The target was a bacterial cell division protein with this sequence: MTTITIETVIDAPPELCFELALDVDAHAESAAFSGERVVEPGRLSGVLQLGDLLTFEGRHFGFRQRFTTRIIEVDRPRRFVDAMVRGTFKRLRHVHEFHPADTGTLMRDILELDGLLGFLLKRHMQWFIQTKQQHLKDIIERRAVRSG

The starting binder was an antibody Fv: VH: QVQLTESGPGLVAPSQSLSITCTVSGFSLSDSTMHWVRQPPGKGLEWLVVIFKDGDTLYNSALKSRLSISKDNSKSQVFLKMNSLQTDDTAMYYCARRLSMAYWGQGTTLTVSS VL: DIELTQSPATLSVTPGDSVSLSCRASQSVRILFHWYQQKSHESPRLLIKYANQLQSGIPSRFSGSGSGTDFTLSINSVETEDFGMYFCQQSHFVPLTFGGGTKLEIK

Predicted complex (target, then binder):
């Protein structure tokens, strides 16, 4: 069992952070730096609900790869969990937590997966998730204030 | 300890320009949302502008043609410029930190008078 | 622009009284709504953020409630240091707007 934990401080209330963390367009935008995009099967837009699928496609080492996750738990606005149903890792579970904080919200991401990760691969995955969640933070903080 | 301090010219003639500075300490501007807010004597609060940590800005549309906000992360300073000043621009000018505006400076008074 | 209407305009009370201040938004601002105190010759001070979250360092006698368009600030057992102006503010729509204020004064 390998566990990766990332914490991100967001200047927005937990309800908004929770909603946008389940928003497919916000996910796609947060992952754009890596070249990943949302594809079928699953939702292509809107807000993910319990049981929904989300599929990402990206390039890794010159090959296209796809992985599909499913929302398996929802406790609005505090927590949701998704799990890989098809992809590179046999078992990957991603816990998303939203805690009130002086800054607004502490968003905690806990990735749990079976097997051993080499040091370099673990550091790469940690960097990737941290970078994606920093982009999501920026999206959320801008969406907290609406133009118009 | 978080601190915000505004500084400005105090007295300015009509039609001239305002430049005021908010100097901060106890946090990094590169990870913070900052606002300018003004309060005319004996009146309520009027929001002017926000600058986000990445430099994006949103302006009060009523004043947008006359306002400019910028910052220098390395100097821990936020700048407000306002052109074409009128007597009704007389107010206390505050900088504030975060969306909820958890931290305020003490303000700097601007008087626009001939 | 989102209009915030505060009531009452003035509230005269004796220390030890419990009071409620009201603010109504002209359209829903969800929970992107905050309360400030301003004493004479001082900067505003954040009391409640996101409708109901007590800001660090603010006494627990202050509380906030509401969502959407109707919001309430409550002070349980007013103390002499609580007298002054109270402003509501919304941060959901540009321009960010403040209410006209409620003056809390000694009877």
């Amino acid at each position: 069992m390998t566990t990766i934990t990332i914490e991100t401080v967001i200047d927005a209330p937990p309800e908004l952070c929770f909603e946008l963390a389940l928003d497919v367009d916000a996910h796609a935008e947060s992952a754009a730096f890596s070249g990943e995009r949302v594809v079928e099967p699953g939702r292509l837009s809107g807000v993910l609900q319990l049981g929904d699928l989300l599929t990402f496609e990206g390039r890794h080492f010159g090959f296209r790869q796809r992985f599909t996750t499913r929302i398996i738990e929802v406790d609005r606005p505090r927590r949701f969990v998704d799990a890989m149903v098809r992809g590179t890792f046999k078992r990957l579970r991603h816990v998303h937590e939203f805690h009130p904080a002086d800054t607004g919200t502490l968003m905690r991401d806990i990735l749990e997966l079976d097997g051993l990760l080499g040091f370099l691969l673990k550091r790469h995955m940690q960097w990737f998730i941290q970078t994606k969640q920093q982009h999501l933070k920026d999206i959320i903080e801008r969406r907290a204030v609406r133009s118009g | 300890q978080v601190q915000l301090t505004e500084s400005g010219p105090g007295l300015v003639a009509p039609s001239q320009s305002l430049s005021i500075t908010c100097t901060v300490s106890g946090f990094s501007l590169s990870d913070s949302t900052m606002h300018w807010v003004r309060q005319p004597p004996g009146k309520g609060l009027e929001w002017l502008v926000v600058i986000f940590k990445d430099g994006d800005t949103l302006y009060n549309s009523a004043l947008k043609s006359r306002l400019s906000i910028s910052k220098d992360n390395s100097k821990s300073q936020v700048f407000l410029k306002m052109n074409s000043l009128q007597t009704d621009d007389t107010a206390m000018y505050y900088c504030a930190r975060r969306l909820s505006m958890a931290y305020w400076g003490q303000g700097t008074t601007l008087t626009v008078s001939s | 622009d989102i209009e915030l209407t505060q009531s009452p305009a003035t509230l005269s009370v004796t220390p030890g009284d419990s009071v409620s201040l009201s603010c109504r938004a002209s359209q829903s601002v969800r929970i992107l709504f905050h309360w400030y105190q301003q004493k004479s010759h001082e900067s505003p001070r954040l009391l409640i953020k996101y409708a109901n979250q007590l800001q660090s360092g603010i006494p627990s006698r202050f509380s906030g409630s509401g969502s959407g368009t109707d919001f309430t600030l409550s002070i349980n057992s007013v103390e002499t240091e609580d007298f002054g102006m109270y402003f509501c503010q919304q941060s959901h729509f540009v321009p960010l707007t403040f209410g006209g204020g409620t003056k809390l004064e000694i009877k």

Residues are numbered sequentially along each chain, not by an antibody scheme. All structures and binding effects described here were inferred by computation, and none was measured.

In the starting model, the heavy chain formed salt bridges with Asp138 and Arg142 on a target helix and reached target loop residues Asp11, Thr103 and Val145. The light chain gathered around target Ala12 and Pro13, met Glu19 and Asp102, and ran alongside the target's tail at Arg146 and Ser147. Each step mutated the parent, meaning the best design so far.

## Step 1: light-chain L32M

With L32M introduced into CDR-L1, the predicted affinity for the target fell. Light-chain Leu32 had rested against target Pro13. Methionine kept that contact and reached target Ala144, while light-chain Ser56 gained a hydrogen bond to target Asp102. These gains did not explain the decline, though methionine's flexibility may have carried a cost. The parent was kept.

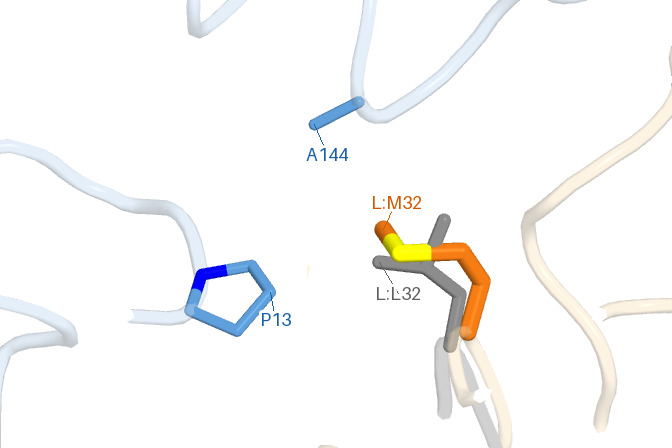
Light-chain L32M near target Pro13 and Ala144, with the old side chain in gray, the new one in orange and target residues in blue. Each close-up shows one of several predicted models, with close polar atoms joined by dashes; only those that persist from model to model count as bonds in the text.

## Step 2: light-chain R30K

What R30K did, basically, was sharply reduce predicted binding. Arg30 in CDR-L1 had formed a salt bridge with target Glu19, and the lysine variant could not be placed reliably on the target. Since the charge was preserved, arginine's longer reach or broader hydrogen-bonding group probably mattered. Arginine stayed.

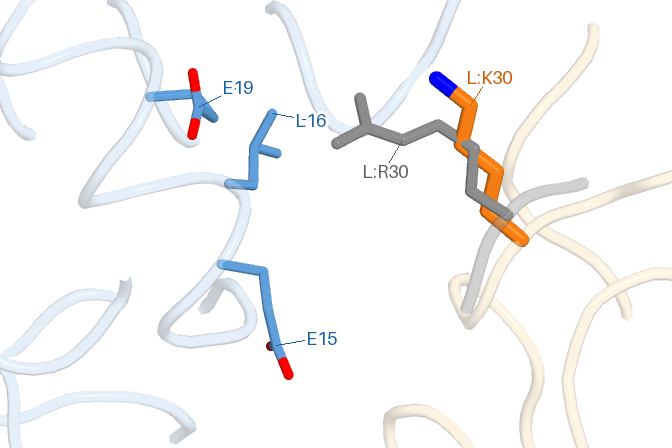
Light-chain R30K with target Glu15, Leu16 and Glu19.

## Step 3: light-chain L32W+S91V

According to the structural model, L32W+S91V greatly decreased binding. Light-chain Leu32 had contacted target Pro13, while Ser91 in CDR-L3 only grazed target Ala144 and Val145. The variant had no dependable binding arrangement and was dropped. Added bulk may have crowded the site, but this step could not separate the two mutations.

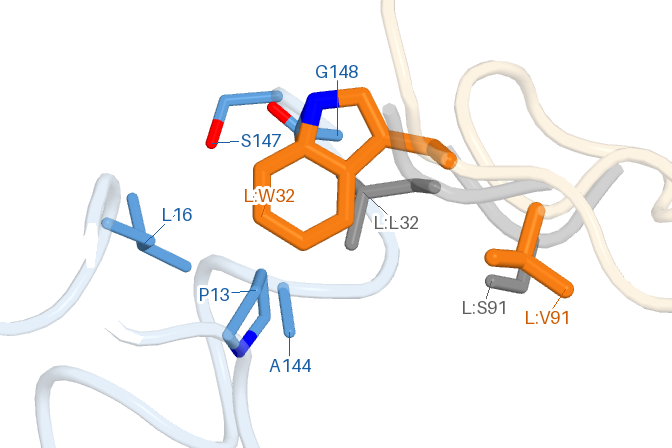
Light-chain L32W+S91V with target Pro13, Leu16, Ala144 and Ser147.

## Step 4: heavy-chain L99Y

Predicted binding after L99Y was far worse than the parent's. Leu99 in CDR-H3 had hydrogen-bonded through its backbone to target Asp11 and leaned on target Val145. With tyrosine, the complex became uncertain, perhaps because the larger, more polar ring could not fit without moving that backbone. Leucine was retained.

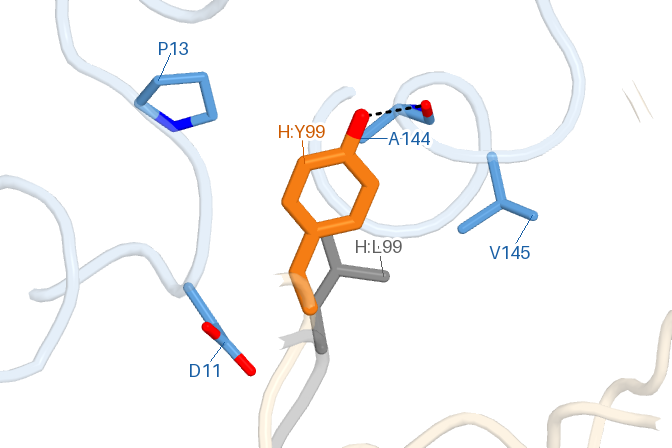
Heavy-chain L99Y with target Asp11, Pro13, Ala144 and Val145.

## Step 5: heavy-chain D56Q + light-chain Y50M

Computed affinity after heavy-chain D56Q + light-chain Y50M was much reduced. Asp56 in CDR-H2 had made a salt bridge with target Arg142, and Tyr50 in CDR-L2 had covered target Ala12 and Pro13. No trustworthy complex emerged, and the pair was discarded. Losing the negative charge, the aromatic ring or both could have been responsible.

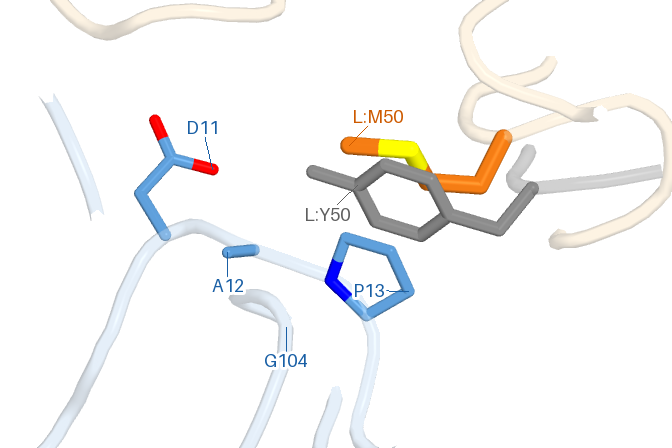
Light-chain Y50M with target Asp11, Ala12, Pro13 and Gly104.

## Step 6: light-chain F93S

With F93S introduced into CDR-L3, modelled affinity fell steeply. Light-chain Phe93 had lain against target Arg146, whose long side chain offers a good surface for an aromatic ring. Serine was probably too small to replace that support, and the binder's position was left unresolved. The parent stood.

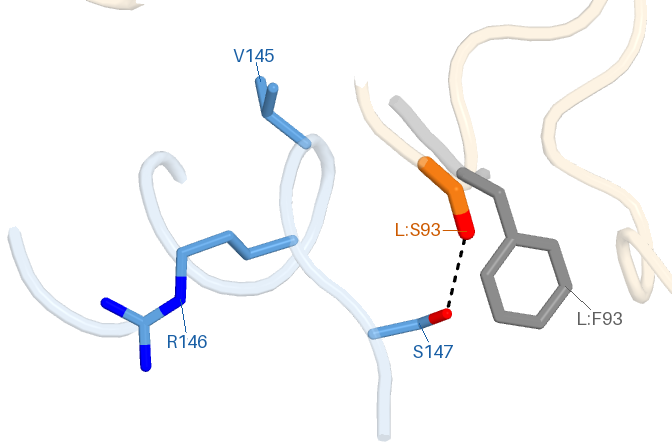
Light-chain F93S with target Val145, Arg146 and Ser147.

## Step 7: light-chain Y50F

What Y50F did was boost predicted binding, making this variant the parent. Light-chain Phe50 covered target Ala12 and Pro13 as tyrosine had, and neighboring light-chain Lys49 gained a salt bridge with target Asp102. The ring apparently sufficed for this nonpolar patch, where a hydroxyl may have been costly to bury.

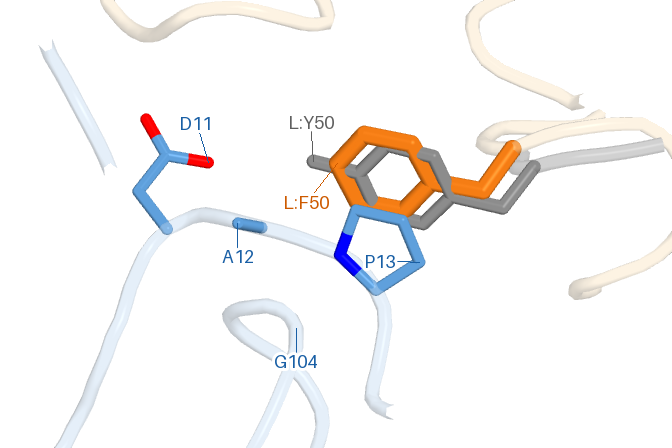
Light-chain Y50F with target Asp11, Ala12, Pro13 and Gly104.

## Step 8: light-chain Q53H+V94N

According to the model, Q53H+V94N decreased binding severely. Gln53 in CDR-L2 had only brushed target Pro13, Pro14, Ala101 and Gly104. Val94 in CDR-L3 had shared a backbone-to-backbone hydrogen bond with target Arg146 and contacted Ser147 beside it. The variant lacked a reliable placement and was set aside. Asparagine may have unsettled the backbone pairing, but neither mutation was tested alone.

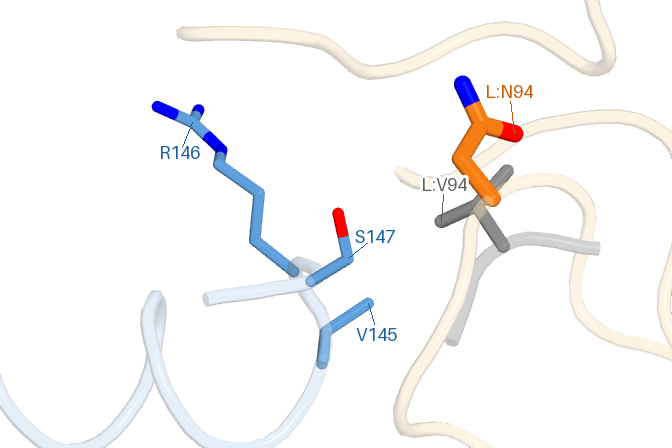
Light-chain V94N with target Val145, Arg146 and Ser147.

## Step 9: heavy-chain T33I+K53R

Computed binding after T33I+K53R was better than the parent's, and both mutations were carried forward. Thr33 in CDR-H1 had made no consistent contact, whereas the larger isoleucine reached target Asp11 and Glu141. In CDR-H2, Arg53 kept lysine's salt bridge with target Asp138, and in this model its charge no longer sat close to target Lys137. Fuller packing or eased repulsion could each have helped.

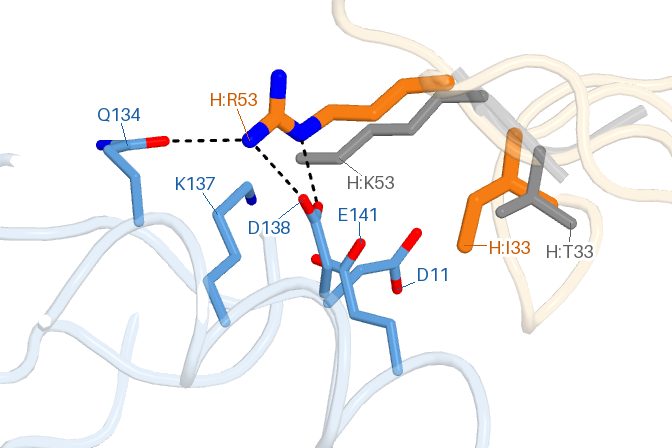
Heavy-chain T33I+K53R with target Asp11, Lys137, Asp138 and Glu141.

## Step 10: light-chain S91V

With S91V introduced alone, predicted affinity fell sharply. Valine, like serine, hardly reached target Ala144 and Val145, but contacts shifted elsewhere. Heavy-chain Leu99 replaced Ile33 in packing against target Asp11, light-chain Ile31 lost a contact the parent made with target Glu15, and light-chain Lys49 still touched target Asp102 but lost its salt bridge. The branched side chain may have disturbed the binder's own loops. Serine stayed.

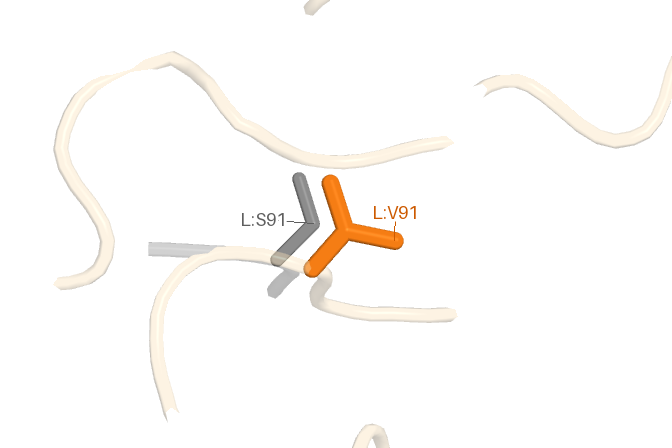
Light-chain S91V, with no target residue near enough to be drawn.

## Step 11: heavy-chain R53H

What R53H did was reduce modelled binding, so arginine remained. Histidine touched target Asp138 and hydrogen-bonded to it, but arginine's salt bridge was gone, as was the contact between light-chain Ile31 and target Glu15. Histidine is mostly uncharged at neutral pH, which suggested that this position benefited from a positive charge.

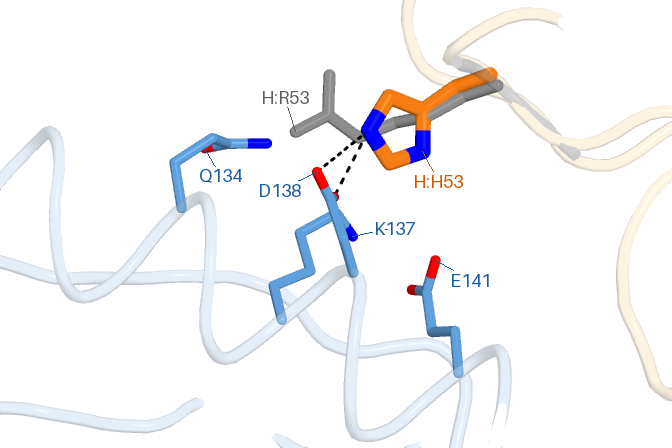
Heavy-chain R53H with target Gln134, Lys137, Asp138 and Glu141.

## Step 12: light-chain K49R

According to the structural model, the framework mutation K49R decreased binding. Lysine had engaged target Asp102 through a salt bridge and a hydrogen bond to its backbone. Arginine bonded to the backbones of target Ala101 and Asp102 without forming the bridge, and light-chain Ile31 again lost target Glu15. Lysine seemed to position its charge better and was kept.

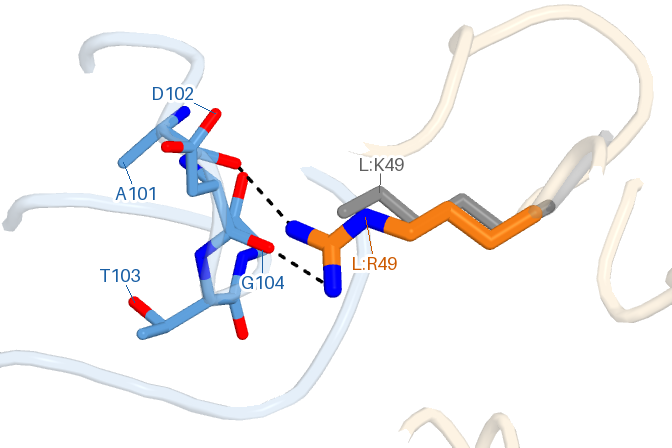
Light-chain K49R with target Ala101, Asp102, Thr103 and Gly104.

## Step 13: heavy-chain F52N

Binding after F52N was predicted to be far worse than the parent's. Phe52 in CDR-H2 had nestled against target Arg142 and Val145. Small, polar asparagine probably could not replace that broad nonpolar surface, and the model settled on no convincing complex. The mutation was dropped.

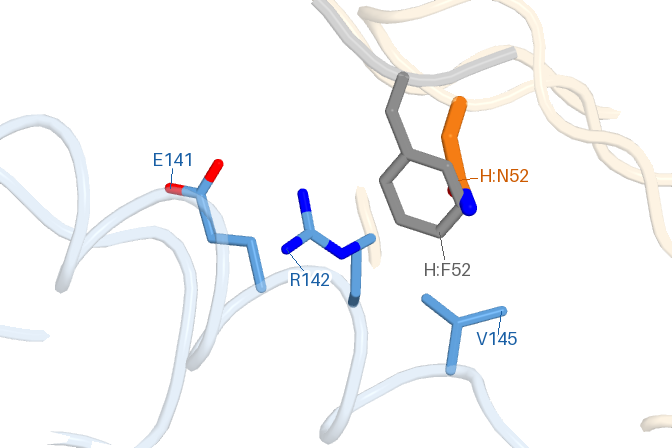
Heavy-chain F52N with target Glu141, Arg142 and Val145.

## Step 14: light-chain S56A+S91R

Expected affinity after S56A+S91R was reduced. Both serines had made only marginal contact. Ala56 in CDR-L2 now rested on target Asp102, while light-chain Arg91 formed a salt bridge with target Asp11 and hydrogen-bonded to its backbone. Heavy-chain Arg53 and Leu99 also engaged target Glu141, and heavy-chain Ser100 bonded to target Asp11.

However, heavy-chain Ile33 and Leu58 lost target Asp11 and Val145, respectively, and light-chain Ile31 lost target Glu15. The new polar bonds may not have repaid that lost packing. The parent was retained.

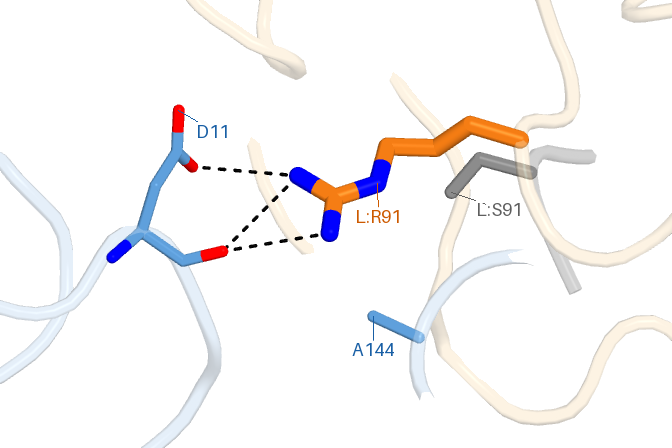
Light-chain S91R with target Asp11 and Ala144.

## Step 15: light-chain Q53R

With Q53R introduced, predicted affinity rose, and the mutation was kept. Glutamine had skimmed target Pro13, Pro14 and Ala101, whereas the longer arginine lay against target Pro14 and Pro100. Heavy-chain Arg98 also gained a salt bridge with target Asp102 and a hydrogen bond to target Thr103. These gains apparently outweighed a new approach of like charges between light-chain Arg30 and target Arg146.

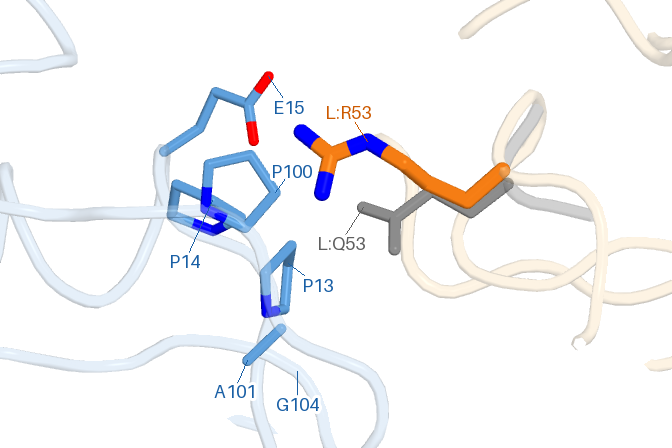
Light-chain Q53R with target Pro13, Pro14, Pro100 and Ala101.

## The resulting design

The best design combined heavy-chain T33I+K53R with light-chain Y50F+Q53R. It was predicted to bind far better than the starting Fv, with a confidently modelled interface.

Its sequence was: VH: QVQLTESGPGLVAPSQSLSITCTVSGFSLSDSIMHWVRQPPGKGLEWLVVIFRDGDTLYNSALKSRLSISKDNSKSQVFLKMNSLQTDDTAMYYCARRLSMAYWGQGTTLTVSS VL: DIELTQSPATLSVTPGDSVSLSCRASQSVRILFHWYQQKSHESPRLLIKFANRLQSGIPSRFSGSGSGTDFTLSINSVETEDFGMYFCQQSHFVPLTFGGGTKLEIK

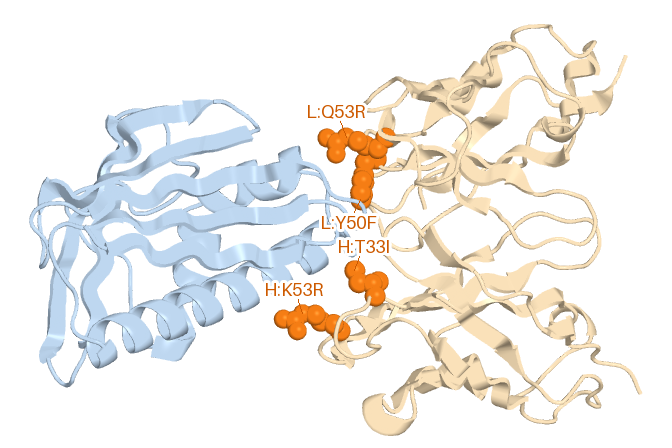
The whole final complex, with the target in pale blue, the binder in pale orange and side chains that differ from the start as orange spheres.

The predictions favored aromatic rings at light-chain 50 over target Ala12 and Pro13, light-chain 93 against target Arg146, and heavy-chain 52 against target Arg142 and Val145. Phenylalanine served at each. Leucine was preferred to the replacements tried at light-chain 32 and heavy-chain 99. Longer side chains extended the packing at light-chain Arg53 and heavy-chain Ile33, although the latter was never tested alone.

Around these, the favored design paired light-chain Arg30 with target Glu19, light-chain Lys49 and heavy-chain Arg98 with target Asp102, heavy-chain Arg53 with target Asp138, and heavy-chain Asp54 and Asp56 with target Arg142. Light-chain His92 and Val94 held the backbone of target Arg146.

The models argued against removing the rings, enlarging light-chain Ser91, or treating lysine and arginine as interchangeable. They also cautioned against adding contacts at the expense of existing packing and salt bridges.